# Shaping a minibinder against elongation factor P

A proline sits in an exposed strand of bacterial elongation factor P, and several side chains of our 79-residue minibinder gather around it. Next to that spot, the binder lays a long strand of its own against the target's strands, backbone to backbone.

Target sequence: MGFVFMDNESYEQLPVAQELLGDGAKFLKEGEKVNISFDGTDIVGLELPIVVELKIVETVPGVKGDTATGGTKPAVVETGASVNVPLFLNEGDKIRVDTRTGQYLERAKTE

Starting binder: SRRTVDARRIRPLSPEELERMLRAQRAFRGMSEEDRREIRRIIRTVPPERRAAALAAALRRARVDVRNVDDFLGVFGLN

Predicted structure:
Amino acid sequence: MGFVFMDNESYEQLPVAQELLGDGAKFLKEGEKVNISFDGTDIVGLELPIVVELKIVETVPGVKGDTATGGTKPAVVETGASVNVPLFLNEGDKIRVDTRTGQYLERAKTE
Amino acid sequence: SRRTVDARRIRPLSPEELERMLRAQRAFRGMSEEDRREIRRIIRTVPPERRAAALAAALRRARVDVRNVDDFLGVFGLN
Repeated sequence: MGFVFMDNESYEQLPVAQELLGDGAKFLKEGEKVNISFDGTDIVGLELPIVVELKIVETVPGVKGDTATGGTKPAVVETGASVNVPLFLNEGDKIRVDTRTGQYLERAKTE
Repeated sequence: SRRTVDARRIRPLSPEELERMLRAQRAFRGMSEEDRREIRRIIRTVPPERRAAALAAALRRARVDVRNVDDFLGVFGLN
């Protein structure tokens, strides 16, 4: 299993095995920018953005004022990955996620 | 000879597609700069119905053994 990436300058399509992408690959949506390193003709590294913005597509409804305890809930984001988020967030909200840890960082600007 | 490029994700690949594209990508990257430039020119300017023949001729001139030109077209998303 792998993904195709497109070089933004040459438009060459670059196949990358999923093993080279690591656990952060599940947070990359179409169009997400990465840096690919070569040694000669071989791809030897791929750097994911540290932070990505993802839309919540499924979670339980938020309850206004239910933040006194500081709890979290699972949310499915547009890439299909699950992220634990604060209780006040709803479907359609955008969040910033750390691709190295898979953790919610903050609410992103929407709209 | 180490370098970094900016790229973006576009689509998933099956294991079979991955192997074919990796083989073709390695062949393309192993060509001279002049031969790579010619390949890009063909992709950009030659009509689709003549593109496979033009690529086959250019690959032959570059002495690249590509068993299937269609796999090589995959490097540019054209198959």

Structures and outcomes here are model predictions, and experiments might tell a different story. Each step is compared with the reference, the best design so far, and its changes are carried forward only if it becomes the new reference.

## 1. Asp6Ser + Arg11Leu

Give me a call on Asp6Ser + Arg11Leu: keep, cut, or indifferent? Cut; predicted binding worsens.

Both positions lie in the binder's strand. Asp6 forms a salt bridge with target Lys33, which serine cannot reproduce, and Arg11 lies against target Val4. The variant cannot be placed reliably, so its contacts are unknown, and either change could be responsible.

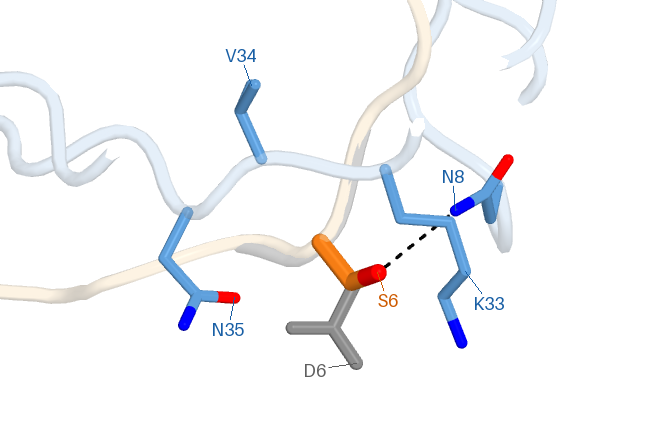
Asp6Ser near target Asn8, Lys33 and Asn35, with the old side chain gray, the new one orange and target residues blue. The close-ups each come from a single predicted structure, whose polar contacts are dashed; some don't hold up in repeat predictions, and the text doesn't count them.

## 2. Gln25Arg + Phe28Leu

Is predicted binding gained or reduced with Gln25Arg + Phe28Leu? Neither; it is about the same.

In the binder's first helix, Arg25 retains glutamine's contact with target Pro15, and adds a salt bridge to target Glu12 and a hydrogen bond to the target's Thr41 backbone. Leu28, however, loses phenylalanine's contact with Glu12, and binder Arg29 switches its salt bridge from Glu12 to target Asp42. Gains and losses may cancel.

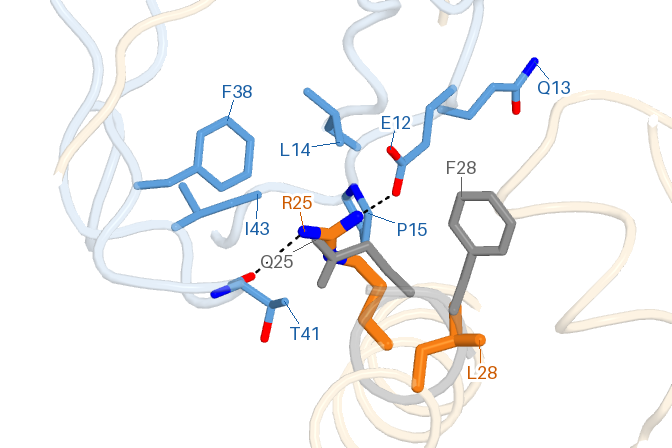
Gln25Arg + Phe28Leu with target Glu12, Pro15 and Thr41.

## 3. Ile10Val

Is Ile10Val expected to be affinity-enhancing or affinity-reducing? Expected to be neither.

This strand residue keeps its backbone hydrogen bond to target Val4 and still covers target Val4 and Met6, while trading target Gln13 for Phe5. Valine and isoleucine are both greasy and branched at the beta carbon, a shape that suits strands, which probably makes them interchangeable here.

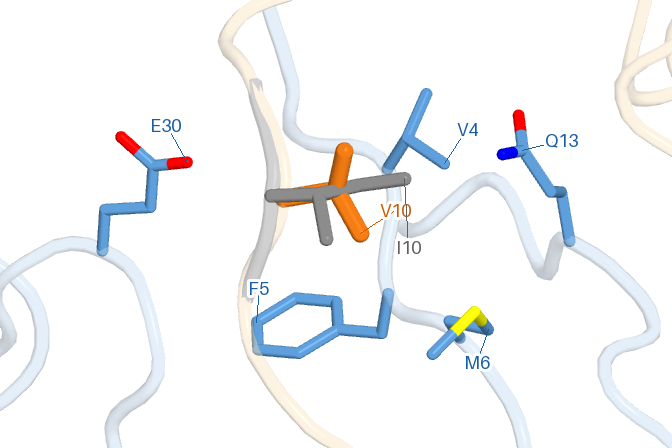
Ile10Val among target Val4, Phe5, Met6 and Gln13.

## 4. Ala7Val

Is Ala7Val something I'd regret ordering, binding-wise? Not really; the prediction hardly moves.

Ala7, midway along the binder's strand, pairs with the backbone of target Val34 and touches target Ile36. Val7 instead pairs with target Gly31 and Glu32 and leans against target Phe5 and Val34. The extra bulk seems to be accommodated by repositioning, with no net benefit.

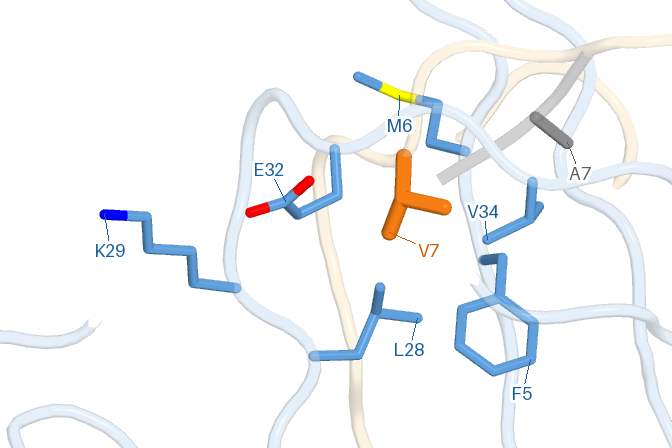
Ala7Val near target Phe5, Glu32 and Val34, with the old binder laid onto the new pose.

## 5. Arg9Gly + Arg11Leu

Keep, cut, or indifferent on Arg9Gly + Arg11Leu? Cut; binding is predicted to weaken.

Binder Arg9 reaches across target Phe3, Phe5, Leu28 and Lys29, while Arg11 rests against target Val4. No dependable pose emerges for the variant. Flexible glycine may loosen the strand, but Arg11Leu also featured in step 1 and is just as much a suspect.

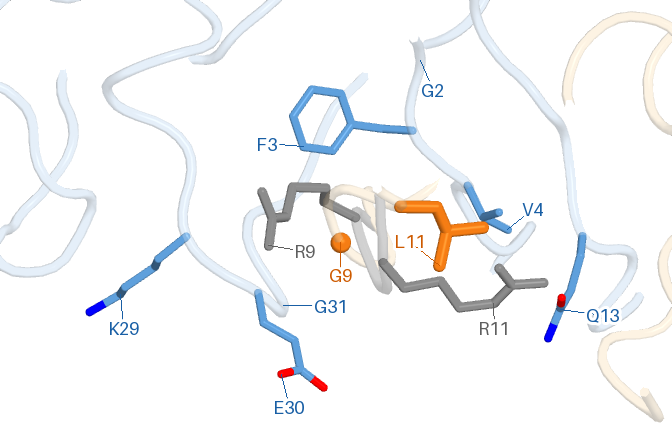
Arg9Gly + Arg11Leu near target Phe3, Val4 and Lys29, with the variant laid onto the earlier design's pose.

## 6. Phe28Ile

Does Phe28Ile gain or lose us binding? Neither, according to the prediction.

The ring on the binder's first helix touches target Glu12, whereas isoleucine makes no lasting contact. As with leucine in step 2, the design copes, suggesting that this particular contact contributes little.

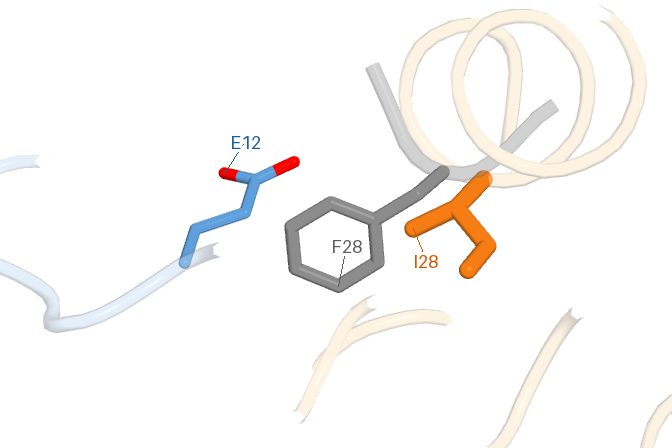
Phe28Ile beside target Glu12.

## 7. Arg9Ala

Should we expect Arg9Ala to enhance affinity or reduce it? It is expected to enhance it, and this becomes the reference.

Ala9 keeps the strand's backbone bonds to target Gly31 and Glu32 and still touches target Phe3, Phe5 and Leu28, giving up target Lys29. No contact is gained, so the explanation is indirect. A methyl group may fill this oily spot well enough without bringing a long, positive side chain near a lysine.

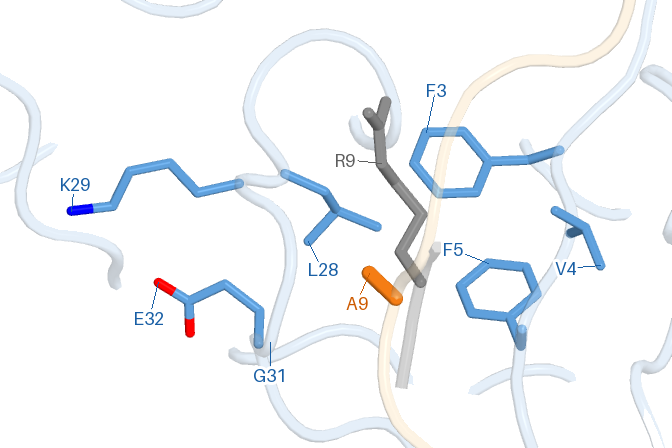
Arg9Ala with target Phe3, Phe5, Leu28 and Lys29.

## 8. Leu13Ser + Phe76Arg

Would I regret ordering Leu13Ser + Phe76Arg? Probably; modelled binding gets worse.

Leu13 ends the binder's strand, pairing with target Gly2 and covering target Phe3, Val4 and Pro15. Small, polar serine only grazes target Met1. In the fourth helix, Phe76 brushes target Tyr11 and Gln13, whereas Arg76 forms a salt bridge with target Glu30 in an altered pose. That bridge apparently fails to make up for the losses, though we cannot divide the cost between the changes.

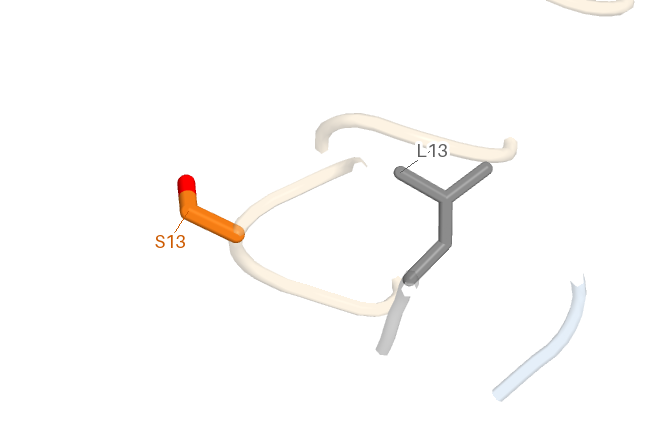
Leu13Ser, with the old binder laid onto the new pose and no target residue close enough to be drawn.

## 9. Ala9Arg + Leu22Arg

What is your call on Ala9Arg + Leu22Arg? Cut; the predicted binding is weaker.

Back in the strand, Arg9 touches target Phe3 and Phe5 but lacks alanine's backbone bonds to target Gly31 and Glu32. In the first helix, Arg22 meets target Pro15 just as leucine does. Undoing step 7 plausibly explains the decline, but the effect of Leu22Arg is not isolated.

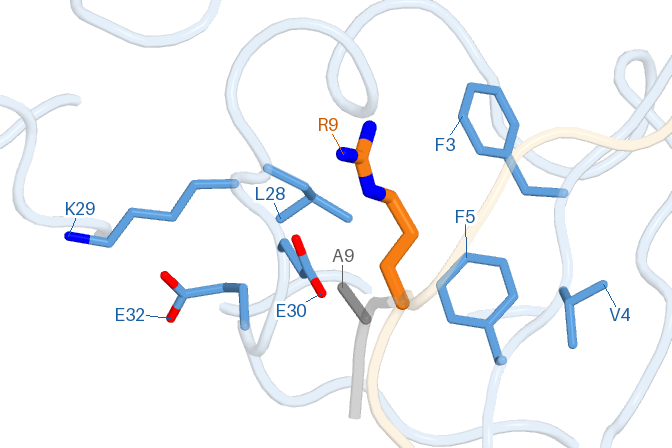
Ala9Arg near target Phe3, Phe5 and Glu32.

## 10. Arg8Lys + Gly77Glu

Is binding gained or reduced with Arg8Lys + Gly77Glu? Neither; the computed result is essentially level.

Lys8 preserves the strand's backbone bond to target Met6 and its contacts with target Met6 and Gly31, as one long cation replacing another might. Binder position 77, in a loop, only skims target Gln13 with either residue.

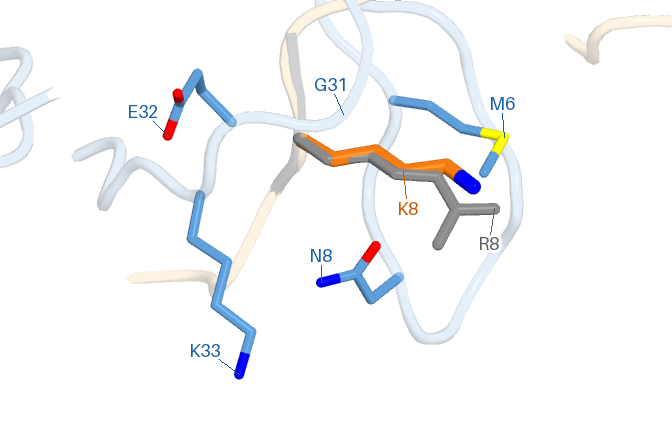
Arg8Lys near target Met6 and Gly31.

## 11. Leu18Phe + Met21Leu

Is Leu18Phe + Met21Leu expected to raise affinity or lower it? Expected to raise it, giving us a new reference.

Both sit on the binder's first helix, facing target Pro15. Phe18 keeps target Pro15 and Ala17 and exchanges target Gly2 for Val16. Leu21 keeps target Val4 and Pro15 and adds target Gln13. Binder Arg26 and Arg40 also gain salt bridges, to target Asp42 and Glu12 respectively. A broad ring and a branched side chain may fit this nonpolar patch more snugly, but the credit belongs to the pair.

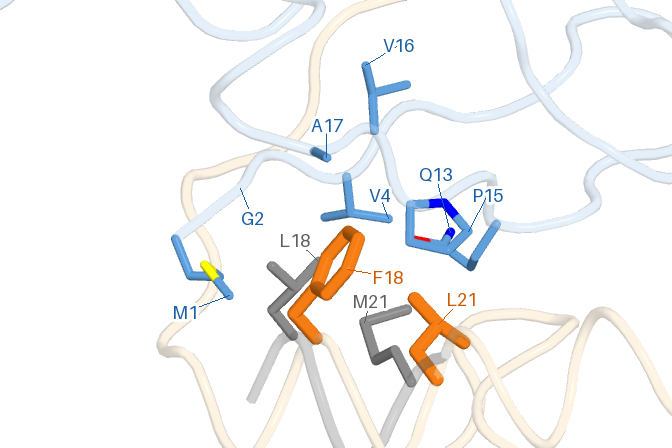
Leu18Phe + Met21Leu around target Val4, Gln13, Pro15, Val16 and Ala17.

## 12. Arg8Asn + Gln25Arg

Is Arg8Asn + Gln25Arg an order I'd regret? No, it improves predicted binding and becomes the reference.

In the strand, binder Asn8 does what arginine did, hydrogen bonding to target Asn8 and the target's Met6 backbone. On the helix, Arg25 keeps target Pro15, adds target Leu14 and donates a hydrogen bond to the target's Thr41 backbone. Binder Arg40 settles closer to target Ser10 and Glu12, while binder Arg26 loses its salt bridge.

Arginine's reach is a tempting explanation, but the same change brought no net gain in step 2, so its partner or surroundings may matter.

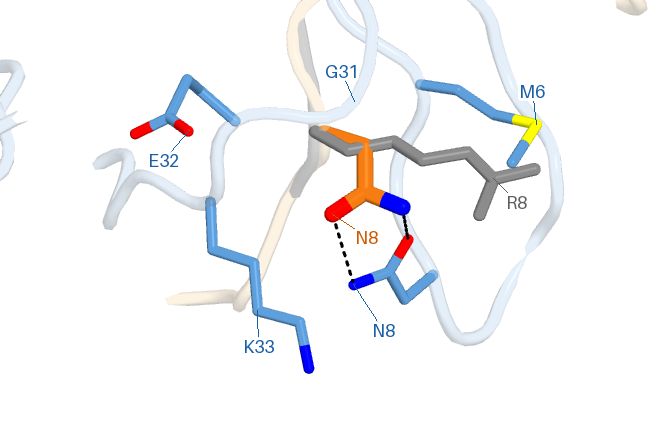
Arg8Asn beside target Met6, Asn8 and Gly31.

## 13. Ile10Ala + Arg11Lys

Give me a call on Ile10Ala + Arg11Lys. Cut; predicted binding falls sharply.

Ala10 holds on to target Val4 but cannot reach target Phe5 and Met6. Lys11 loses arginine's backbone bond to Val4, and binder Ala9 and Leu13 both let go of target Phe3. Since valine was tolerated at position 10, alanine may simply be too small, although Arg11Lys could share the blame.

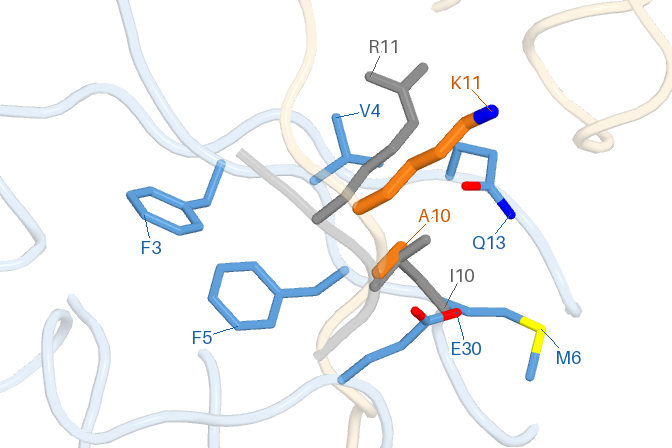
Ile10Ala + Arg11Lys with target Phe3, Val4, Phe5 and Met6.

## 14. Arg25Ile

Is modelled binding gained or reduced with Arg25Ile? Reduced.

From the binder's first helix, isoleucine still touches target Pro15, but misses target Leu14 and cannot hydrogen bond to the target's Thr41 backbone. This single change suggests that length and a polar tip serve better here than a short, greasy group.

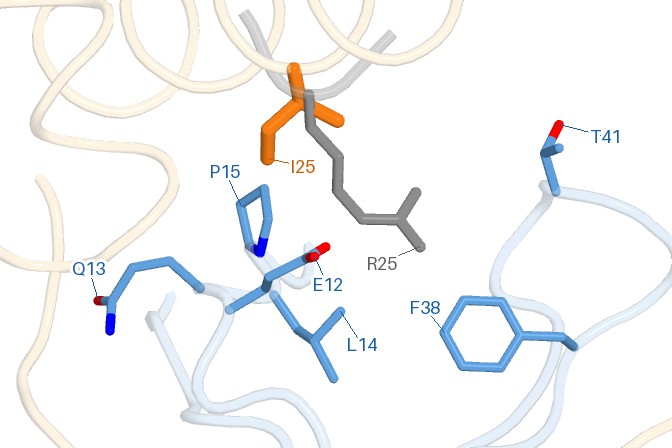
Arg25Ile near target Leu14, Pro15 and Thr41.

## 15. Ala7Ile + Leu13Val

Is Ala7Ile + Leu13Val expected to be affinity-enhancing or affinity-reducing? Expected to be strongly reducing.

Like valine in step 4, Ile7 moves its backbone pairing from target Val34 to Gly31 and Glu32. The start of the strand slips too, with binder Arg3 pairing with target Ile36 in place of Phe38. At the other end, Val13 keeps target Gly2 and Val4 but loses Phe3. A shift at position 7 was tolerated before, so the wider slippage, the shorter residue 13, or both may be at fault.

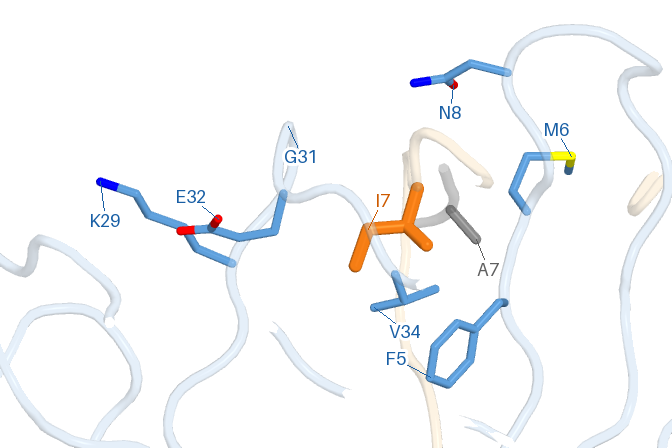
Ala7Ile near target Phe5, Gly31, Glu32 and Val34, with the old binder laid onto the new pose.

## 16. Phe76Lys

Would Phe76Lys be a regrettable order? Very likely; predicted binding is far worse.

Phe76, in the binder's fourth helix, rests against target Glu12. Lysine might look a natural partner for glutamate, yet it only grazes it and forms no salt bridge. Binder Arg40 also loses its bond to target Ser10 and its close packing with Glu12, and binder Leu21 loses target Gln13. The ring may be bracing this part of the binder, which would also fit the decline with arginine in step 8.

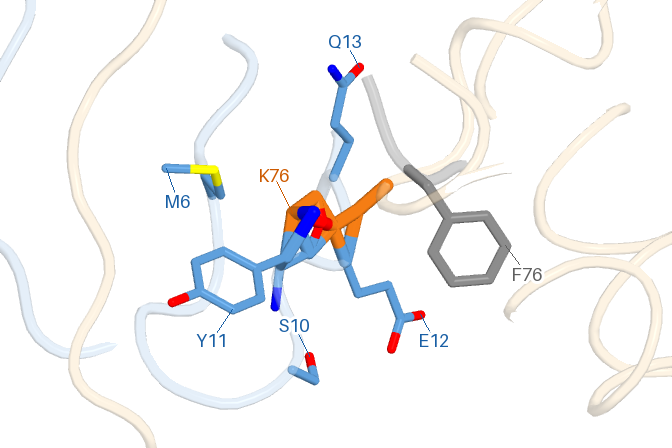
Phe76Lys beside target Ser10, Tyr11 and Glu12.

## 17. Arg3Gln + Arg11Met

Keep, cut, or indifferent on Arg3Gln + Arg11Met? Cut; modelled binding drops a long way.

Both strand positions keep their backbone bonds, to target Phe38 and Val4 respectively. But Gln3 no longer lies against the Phe38 ring, a surface that suits arginine's flat, charged tip. Binder Ser1 also loses target Gly40, and binder Leu13 loses target Phe3. These modest losses do not fully explain so large a drop.

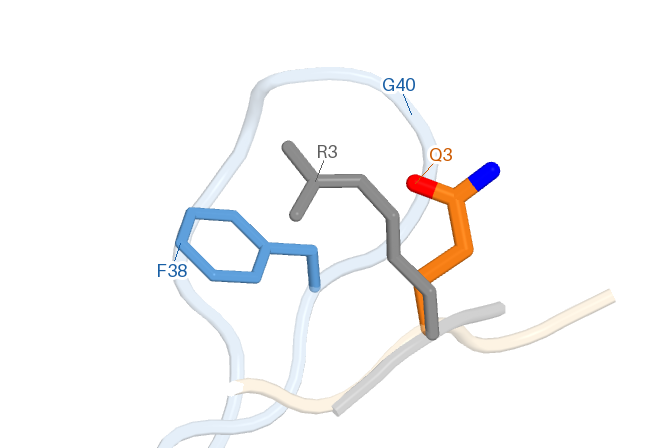
Arg3Gln near target Phe38 and Gly40.

## 18. Leu13Lys

Do we gain or lose binding with Leu13Lys? We lose a great deal, by prediction.

Leucine pairs with target Gly2 and covers target Phe3 and Val4, while lysine holds no stable contact at all. Binder Ile10 also loses target Phe5. With only one change, the inference is cleaner: this end of the strand seems to need a hydrophobic anchor, consistent with steps 8 and 15.

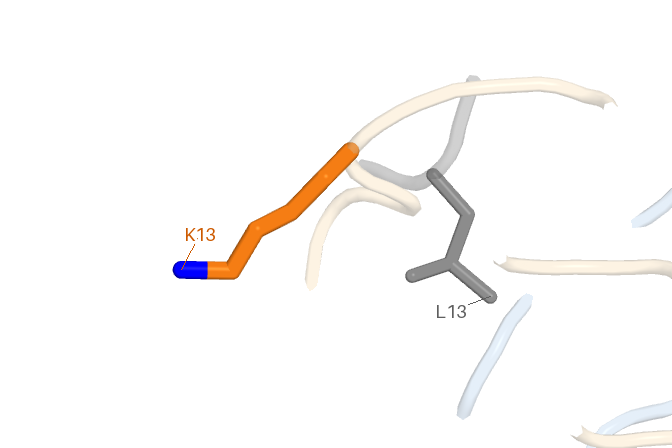
Leu13Lys, with the old binder laid onto the new pose and no target residue near enough to be drawn.

## 19. Ala9Gly + Leu13Arg

Is Ala9Gly + Leu13Arg expected to enhance affinity or reduce it? Expected to reduce it greatly.

Gly9 keeps a backbone bond to target Glu32 but loses target Phe3, Phe5 and Gly31. Arg13 abandons leucine's contacts, and between them, binder Arg11 and Pro12 release target Val4 and Phe3. A charge at position 13 could be enough, given step 18, so glycine's own cost remains uncertain.

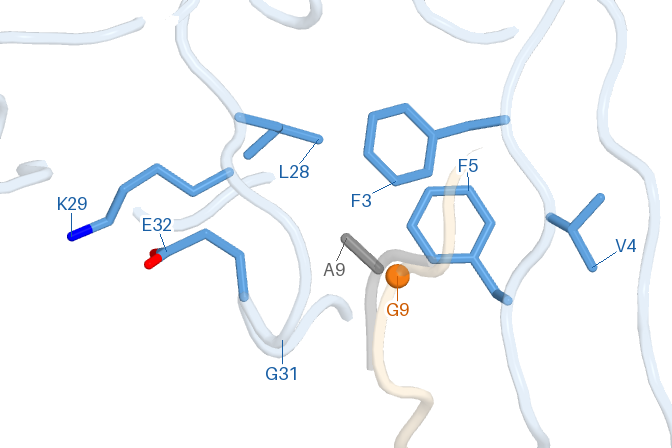
Ala9Gly with target Phe3, Phe5, Gly31 and Glu32.

## What this target wants

The best design is the reference from step 12, carrying Arg8Asn + Arg9Ala + Leu18Phe + Met21Leu + Gln25Arg. It is predicted to bind far better than the start, with a confidently modelled interface.

Final binder: SRRTVDANAIRPLSPEEFERLLRARRAFRGMSEEDRREIRRIIRTVPPERRAAALAAALRRARVDVRNVDDFLGVFGLN

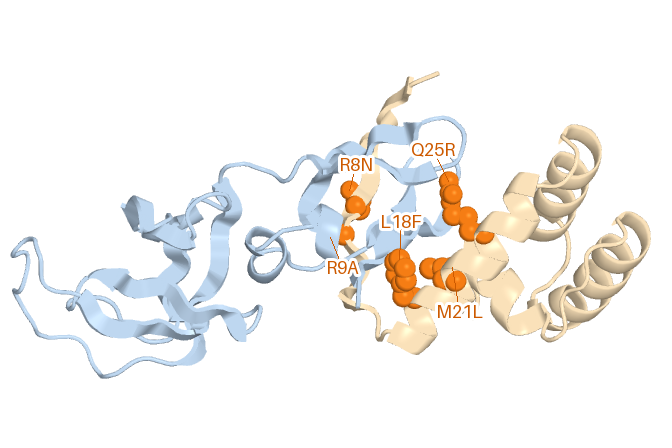
The whole final complex, with the target pale blue, the binder pale orange and side chains that differ from the start as orange spheres.

The predictions favor a binder strand that pairs with target residues 2–8 and 31–40 and covers the hydrophobic patch at target Phe3, Val4, Phe5 and Met6. That means small alanine at binder position 9, isoleucine or valine at 10, and leucine at 13. Arg3 and Arg11 are prudent to keep, although neither was changed alone.

Around target Pro15, they favor hydrophobic Phe18 and Leu21 together, with long, hydrogen-bonding Arg25 reaching the target's Thr41 backbone. Near target Glu12, they favor the binder's aromatic Phe76, alongside salt bridges from binder Arg29 and Arg40. Binder positions 8, 28 and 77 look more forgiving.

They argue against charge at binder positions 13 and 76, against isoleucine at 25 and, less certainly, against shrinking 10 to alanine or putting glycine at 9. Extra bulk at 7 shifts the strand's pairing without any predicted reward.